Researcher: The target is a DUF309 domain-containing protein from a marine metagenome.

Target sequence: MWSEYYLVDRRFIQGLIQLSVSFVHMENGNIKGAKSLLNKSIEKFVEFKGVHRGIDVNNLLDQINRVSDAYENLISGDSFDWKIIPRI

Starting nanobody, numbered sequentially along the chain: QVQLQESGGGLVQTGGSLRLSCKASGRTSDIFLFAWSRQAPGKQREFVASILVIGGPPYYSGSVKGRFTVSRDNAKETVYLQMNDLKPEDSAVYYCAALVIGPSGGRRRLSIYWGRGTQVTVSS

Predicted structure:
Amino acid sequence: MWSEYYLVDRRFIQGLIQLSVSFVHMENGNIKGAKSLLNKSIEKFVEFKGVHRGIDVNNLLDQINRVSDAYENLISGDSFDWKIIPRI
Amino acid sequence: QVQLQESGGGLVQTGGSLRLSCKASGRTSDIFLFAWSRQAPGKQREFVASILVIGGPPYYSGSVKGRFTVSRDNAKETVYLQMNDLKPEDSAVYYCAALVIGPSGGRRRLSIYWGRGTQVTVSS
């Protein structure tokens, strides 16, 4: 019981690190790195259903997908709307 | 707002060690992650290491993994970067960053704050 919860929580924390570092990469101008880490964070969060650590993971995933689309719009020359950055 | 002040940079020989510090002040209770990035002349700023405030393993770029260690002192709102086995390629201005989730109306907003940087120079 405790070991399984611990392993699940580790993957959630890994997802948060990857999401956060994706934004650091984007601030550094490393668009390829930002996209790579964002995708890895998605891989972690899709394993969760509902609320974990007070965060609605389904809603977080929806916001992350909008960030992914915004990263693509930046490449296409569209203005990037930083207001779509996830809120949790 | 959050203010970040780096310190501990300097000149060091190849193979040497240096410890950087980053002191956070202001609305520090909303910080959830600290990160280090660095920028060498003529190059893009690159990620070095990060650590979550709530715990978990530090995360490192491949170029520094095994040589650098990031750690945090909750009581002092300070994050450290221990740099060992330094190479000329590590020469750069090192920047501390704090990722903050804070109030924005009825929702919490993600913000990134950067320090001014500290120079690390590794001589041959």

Modeller: All structures and binding effects discussed here are computed predictions rather than measurements.

Researcher: What does G105L do? That glycine in the binder's CDR3 has no lasting contact with the target.

Modeller: It is predicted to be strongly beneficial, and this mutant becomes the parent. The leucine makes no lasting contact either, but elsewhere binder F32 now meets target I88, binder L52 meets target L16, and binder P57 meets target I17. The effect may be indirect, through the loop's shape.

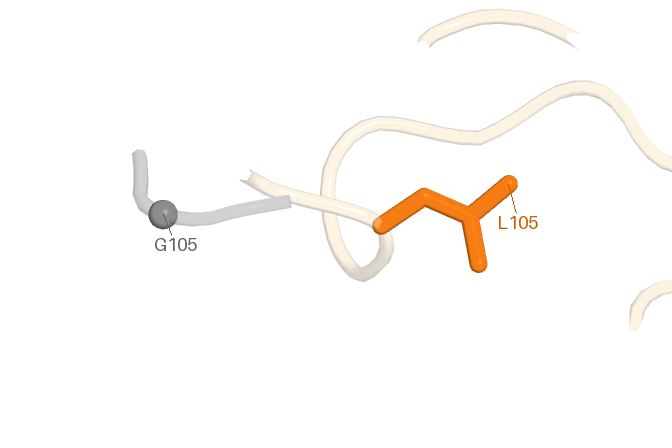
G105L, with no target residue close enough to draw; close-ups show the old side chain in gray, the new in orange and target residues in blue. Only one of the repeated predictions is pictured each time, with dashes for its possible hydrogen bonds; the discussion ignores those that don't recur across predictions.

Researcher: And G56F, in CDR2, where the glycine just grazes target I13?

Modeller: The prediction is strongly deleterious, with no reliable bound arrangement. The loop may lack room for a ring, or need glycine's backbone freedom.

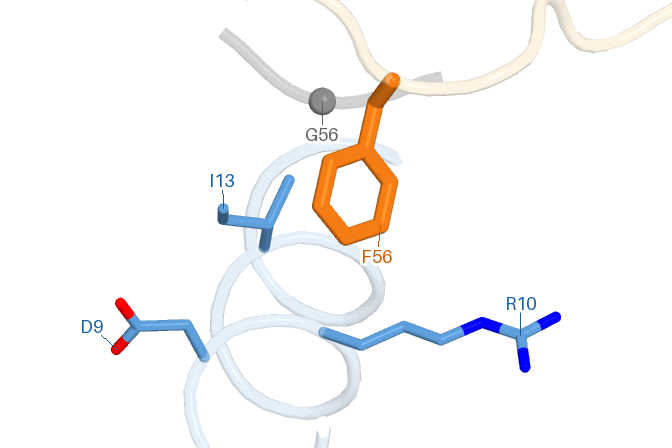
G56F with target D9, R10 and I13.

Researcher: Binder L52, also in CDR2, rests against target L16 and I17. What about L52N?

Modeller: It is predicted to be highly deleterious, and the binder's placement becomes uncertain. Asparagine is nearly leucine's size but polar, so it probably suits these hydrophobic helix residues poorly.

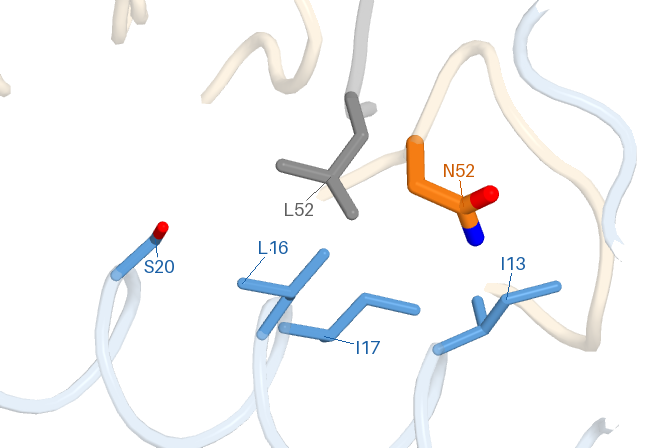
L52N with target I13, L16, I17 and S20.

Researcher: How does G55S fare? This CDR2 glycine only brushes target I13.

Modeller: It too is predicted to be strongly deleterious, leaving no dependable model of the complex. Serine adds little bulk, so the turn may require backbone angles that favor glycine.

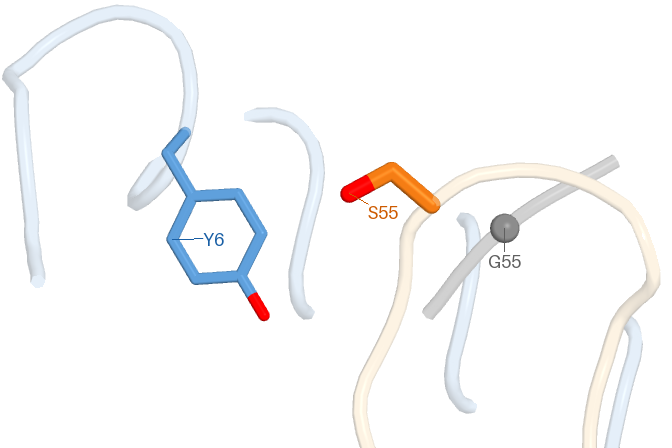
G55S with target Y6.

Researcher: In CDR3, R109 makes marginal contact with target I85. What happens with R109Y?

Modeller: A large deleterious effect is predicted, and no convincing docking emerges. The arginine's slight contact doesn't explain why.

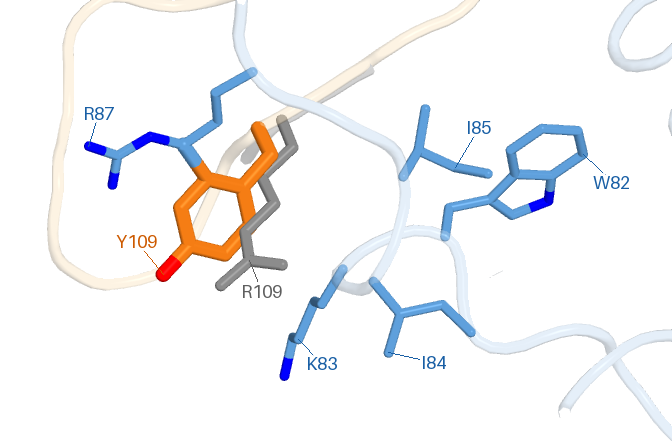
R109Y with target W82, K83, I84, I85 and R87.

Researcher: What about G102N, at a CDR3 glycine that stays clear of the target?

Modeller: That is predicted to be strongly deleterious. The asparagine also stays clear. Binder I112 gains target F23 and binder W114 gains a hydrogen bond to target E27, while binder F32 loses target I88 and binder A35 loses target V24. Replacing glycine may shift the loop, though these exchanges don't account for so large a cost.

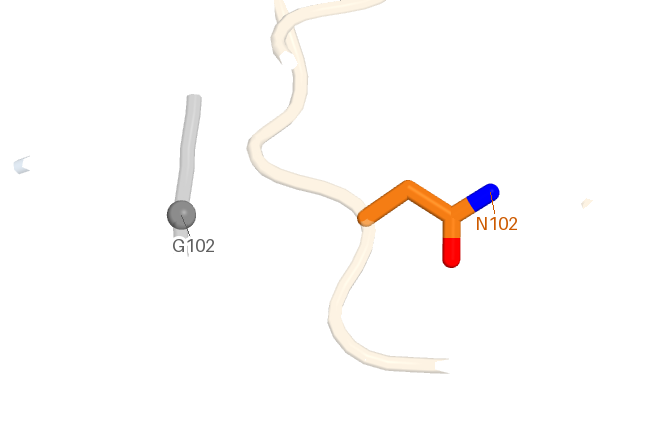
G102N, with the old binder overlaid on the new pose and no target residue close enough to draw.

Researcher: Binder S50, in CDR2, lightly touches target V21. What does S50D do?

Modeller: It is predicted to be severely deleterious, with no trustworthy placement. A carboxylate would probably be costly to bury beside the target's nonpolar I17 and V21.

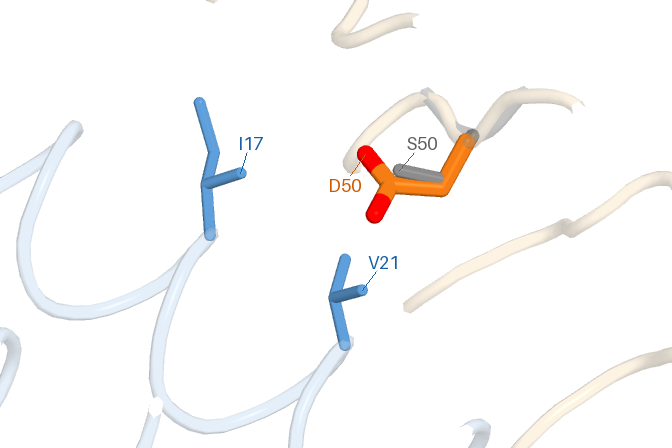
S50D overlaid on the parent's pose, with target I17 and V21.

Researcher: Take R109P, L110Q and I112N together in CDR3. R109 grazes target I85, L110 lies against target F23, W82 and I85, and I112 against target E27.

Modeller: The combination is predicted to be strongly deleterious, and the binding geometry is unresolved. Two hydrophobic side chains turn polar near an aromatic patch, and proline restricts the backbone. Any of these could be responsible.

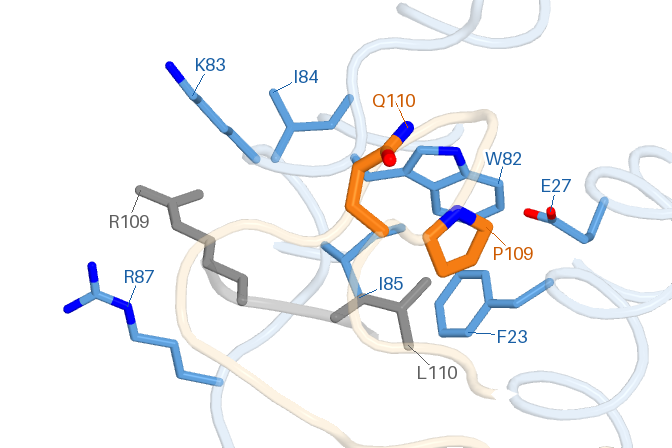
L110Q and R109P overlaid on the parent's pose, with target F23, W82, I85 and R87.

Researcher: And F32W, Y59D and G106V? In CDR1, F32 contacts target L16 and I88. In CDR2, Y59 covers target I17, V21 and L37, and in CDR3, G106 skims target R87.

Modeller: This mutant is also predicted to be highly deleterious, without a credible bound structure. Aspartate gives up an aromatic cover for hydrophobic residues, and tryptophan or valine might crowd their surroundings, but the effects can't be separated.

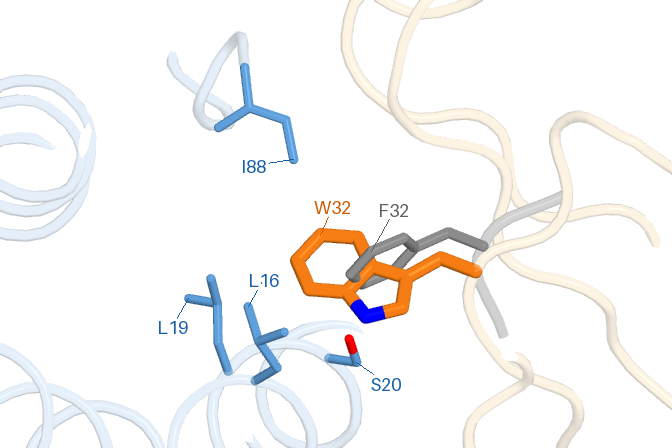
F32W with target L16, L19, S20 and I88.

Researcher: What about F32G, R109L and L110I? Again F32 meets target L16 and I88, R109 grazes target I85, and L110 meets target F23, W82 and I85.

Modeller: Together they are predicted to be strongly deleterious, and the binder finds no clear position. Removing the phenyl ring could leave a gap over target L16, although either CDR3 mutation may contribute.

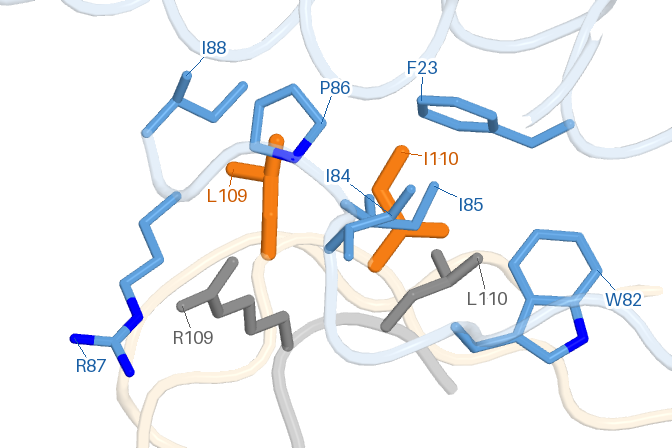
R109L and L110I overlaid on the parent's pose, with target F23, W82, I85, R87 and I88.

Researcher: Consider L33A, R107S and R108Y. L33, in CDR1, sits against target S20, while neither CDR3 arginine holds a contact in the parent.

Modeller: The set is predicted to be beneficial, and it becomes the parent. Binder A33 only grazes target S20, and binder S107 meets target I88. Binder Y108 lies against target D56 and N59, hydrogen bonding to that aspartate's backbone.

In CDR2, S50 gains a hydrogen bond to target S20, L52 reaches target I13, and I54 reaches target R53. Binder F32, A35 and P57 lose target I88, V24 and I17, respectively. Tyrosine's ring and hydroxyl plausibly extend the interface, and alanine may let CDR2 settle closer, but no mutation can be credited alone.

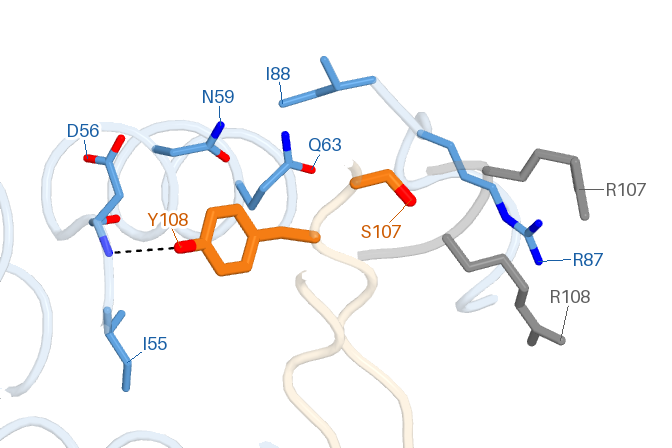
R108Y and R107S, with the old binder overlaid on the new pose, beside target D56, N59, R87 and I88.

Researcher: How about I54N, L99H and S107A? Binder I54 contacts target L16 and R53, L99 in CDR3 contacts target S20, F23 and V24, and S107 contacts target I88.

Modeller: The predicted effect is strongly deleterious, with no reliable complex. Placing polar groups at two hydrophobic contacts is a plausible cause, though the alanine's share is unknown.

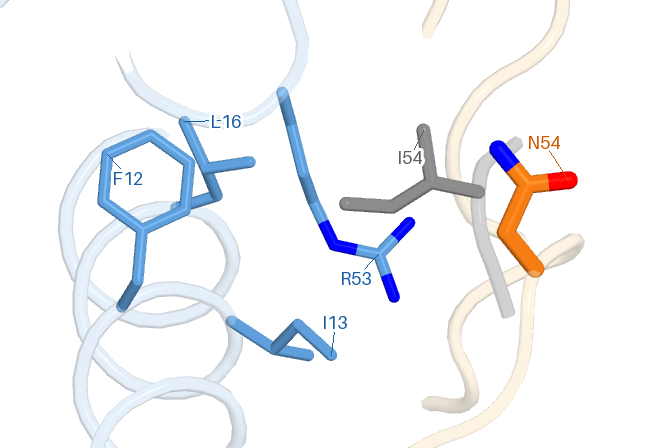
I54N with target F12, I13, L16 and R53.

Researcher: And L99I alone, at that same leucine against target S20, F23 and V24?

Modeller: It is predicted to be deleterious. Isoleucine keeps target S20 and V24 but loses F23. It branches closer to the backbone, which suggests that shape matters here as well as hydrophobicity.

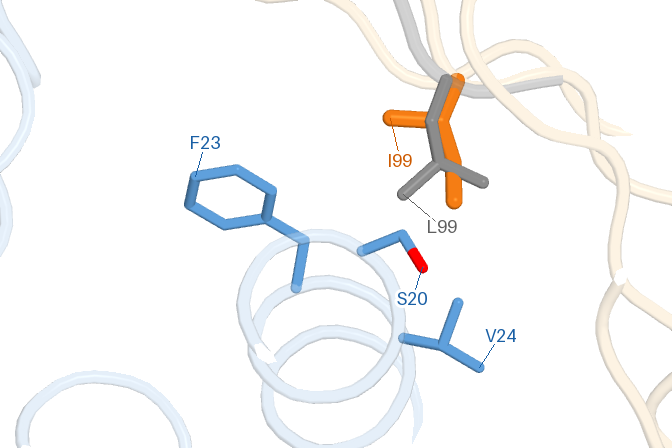
L99I with target S20, F23 and V24.

Researcher: What of S50K, L52P and L110F? Binder S50 hydrogen bonds to target S20, L52 touches target I13, L16 and I17, and L110 now touches target F23 and Q63.

Modeller: They are predicted to be severely deleterious, and the docking is uncertain. Lysine may be too long and charged for serine's place, proline may distort CDR2, and phenylalanine adds bulk. None is isolated.

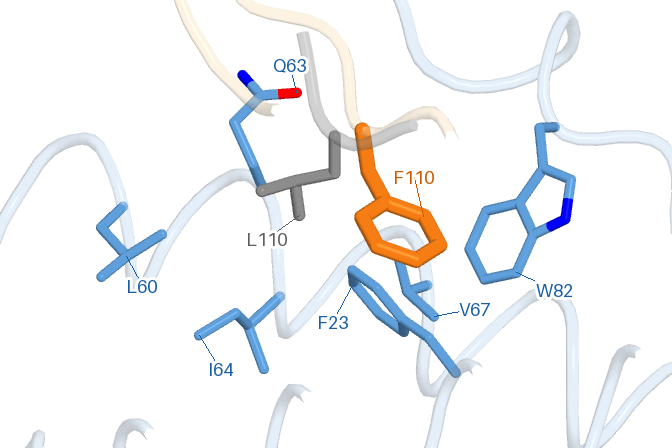
L110F overlaid on the parent's pose, with target F23, L60, Q63 and W82.

Researcher: Take A33P, S111F and I112R. Binder A33 brushes target S20, S111 in CDR3 has no persistent contact, and I112 lies against target F23, V24, E27 and W82.

Modeller: A strongly deleterious result is predicted, with no dependable placement. Arginine could in principle pair with target E27, but the rest of that patch is hydrophobic. The proline or phenylalanine could equally disturb the loops.

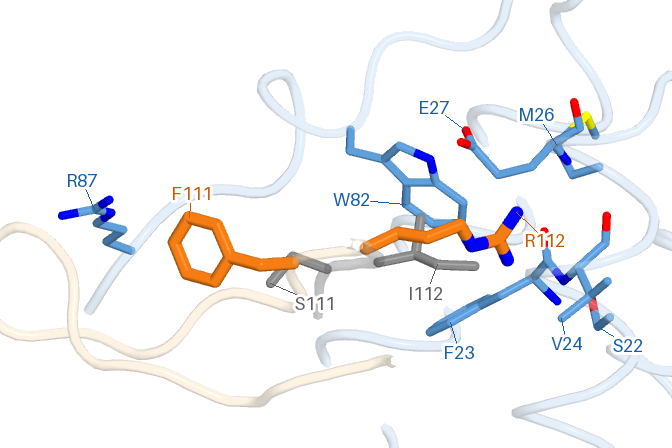
I112R and S111F overlaid on the parent's pose, with target F23, V24, E27 and W82.

Researcher: What do S50L, L52I and Y59D do? Binder S50 has its hydrogen bond to target S20, L52 meets target I13, L16 and I17, and Y59 meets target I17 and V21.

Modeller: This mutant is predicted to be deleterious. Binder L50 contacts target I17, S20 and V21 but cannot make serine's hydrogen bond. Binder I52 loses target I13, which binder I54 picks up, and binder D59 keeps only target I17. Binder F32 leaves target S20, and binder R109 moves away from the like-charged target R87. The lost hydrogen bond and aromatic cover may together outweigh the gains.

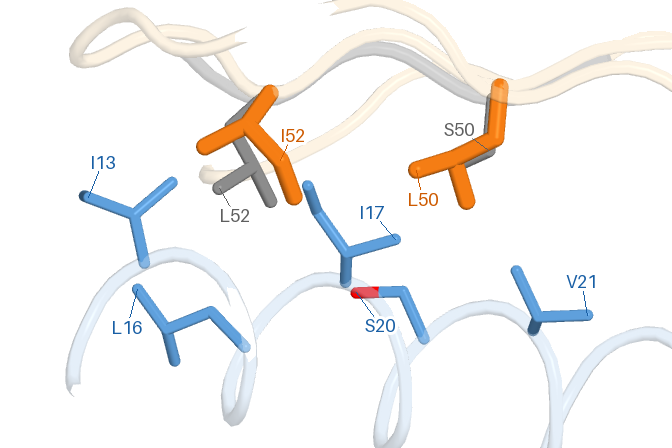
L52I and S50L with target I13, L16, I17, S20 and V21.

Researcher: And A33M, S107G and L110F? Binder A33 skims target S20, S107 touches target I88, and L110 touches target F23 and Q63.

Modeller: These are predicted to be deleterious, so the parent stays. Binder M33 rests on target S20, G107 hardly reaches target I88, and F110 contacts target F23 and I88. Binder S104 gains a hydrogen bond to target R87, but binder S50 loses its bond to target S20, and binder L52 loses target I13 and L16. Bulk at binder position 33 may hold CDR2 away, as the earlier leucine may have done, but that position never changes alone.

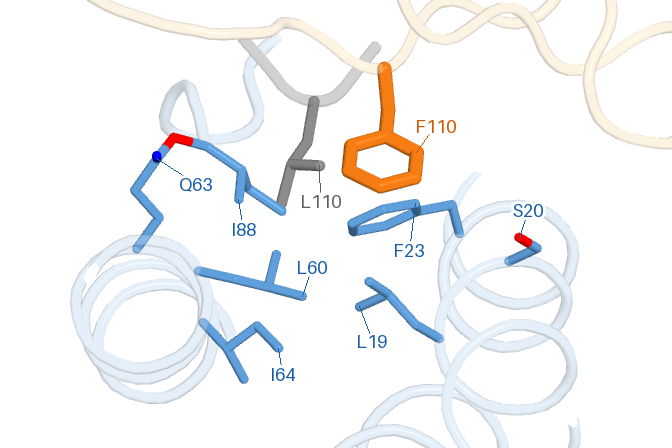
L110F with target L19, F23, L60, Q63 and I88.

Researcher: Which design comes out best overall?

Modeller: The one carrying L33A, G105L, R107S and R108Y. It is predicted to be far better than the start, with moderate confidence in its interface.

Final sequence: QVQLQESGGGLVQTGGSLRLSCKASGRTSDIFAFAWSRQAPGKQREFVASILVIGGPPYYSGSVKGRFTVSRDNAKETVYLQMNDLKPEDSAVYYCAALVIGPSLGSYRLSIYWGRGTQVTVSS

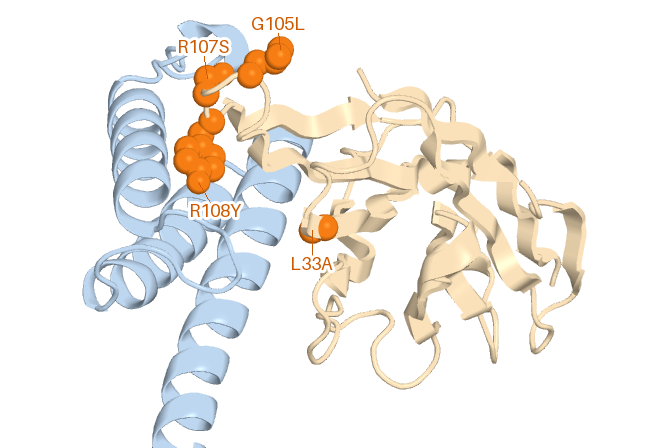
The final complex, with the target pale blue, the binder pale orange and side chains that differ from the start as orange spheres.

Researcher: So what does this target want from a binder?

Modeller: The predictions favor hydrophobic cover along the target helix from I13 to V24. Binder F32, F47, L52, I54, Y59, L99, L110 and I112 supply it, with leucine preferred over isoleucine at 99. Polar partners complete the modelled interface: binder S50 bonds to target S20, and framework S37, Q44, R45 and W114 bond around target E27 and N28.

They also favor leucine at binder position 105 and, as a set, A33, S107 and Y108, the tyrosine reaching target D56 and N59. They favor keeping the binder's glycines at 55, 56 and 102, and R109 over tyrosine despite its closeness to target R87. What they disfavor is charge at binder position 50, and polar or charged replacements on the hydrophobic face, most clearly at 52.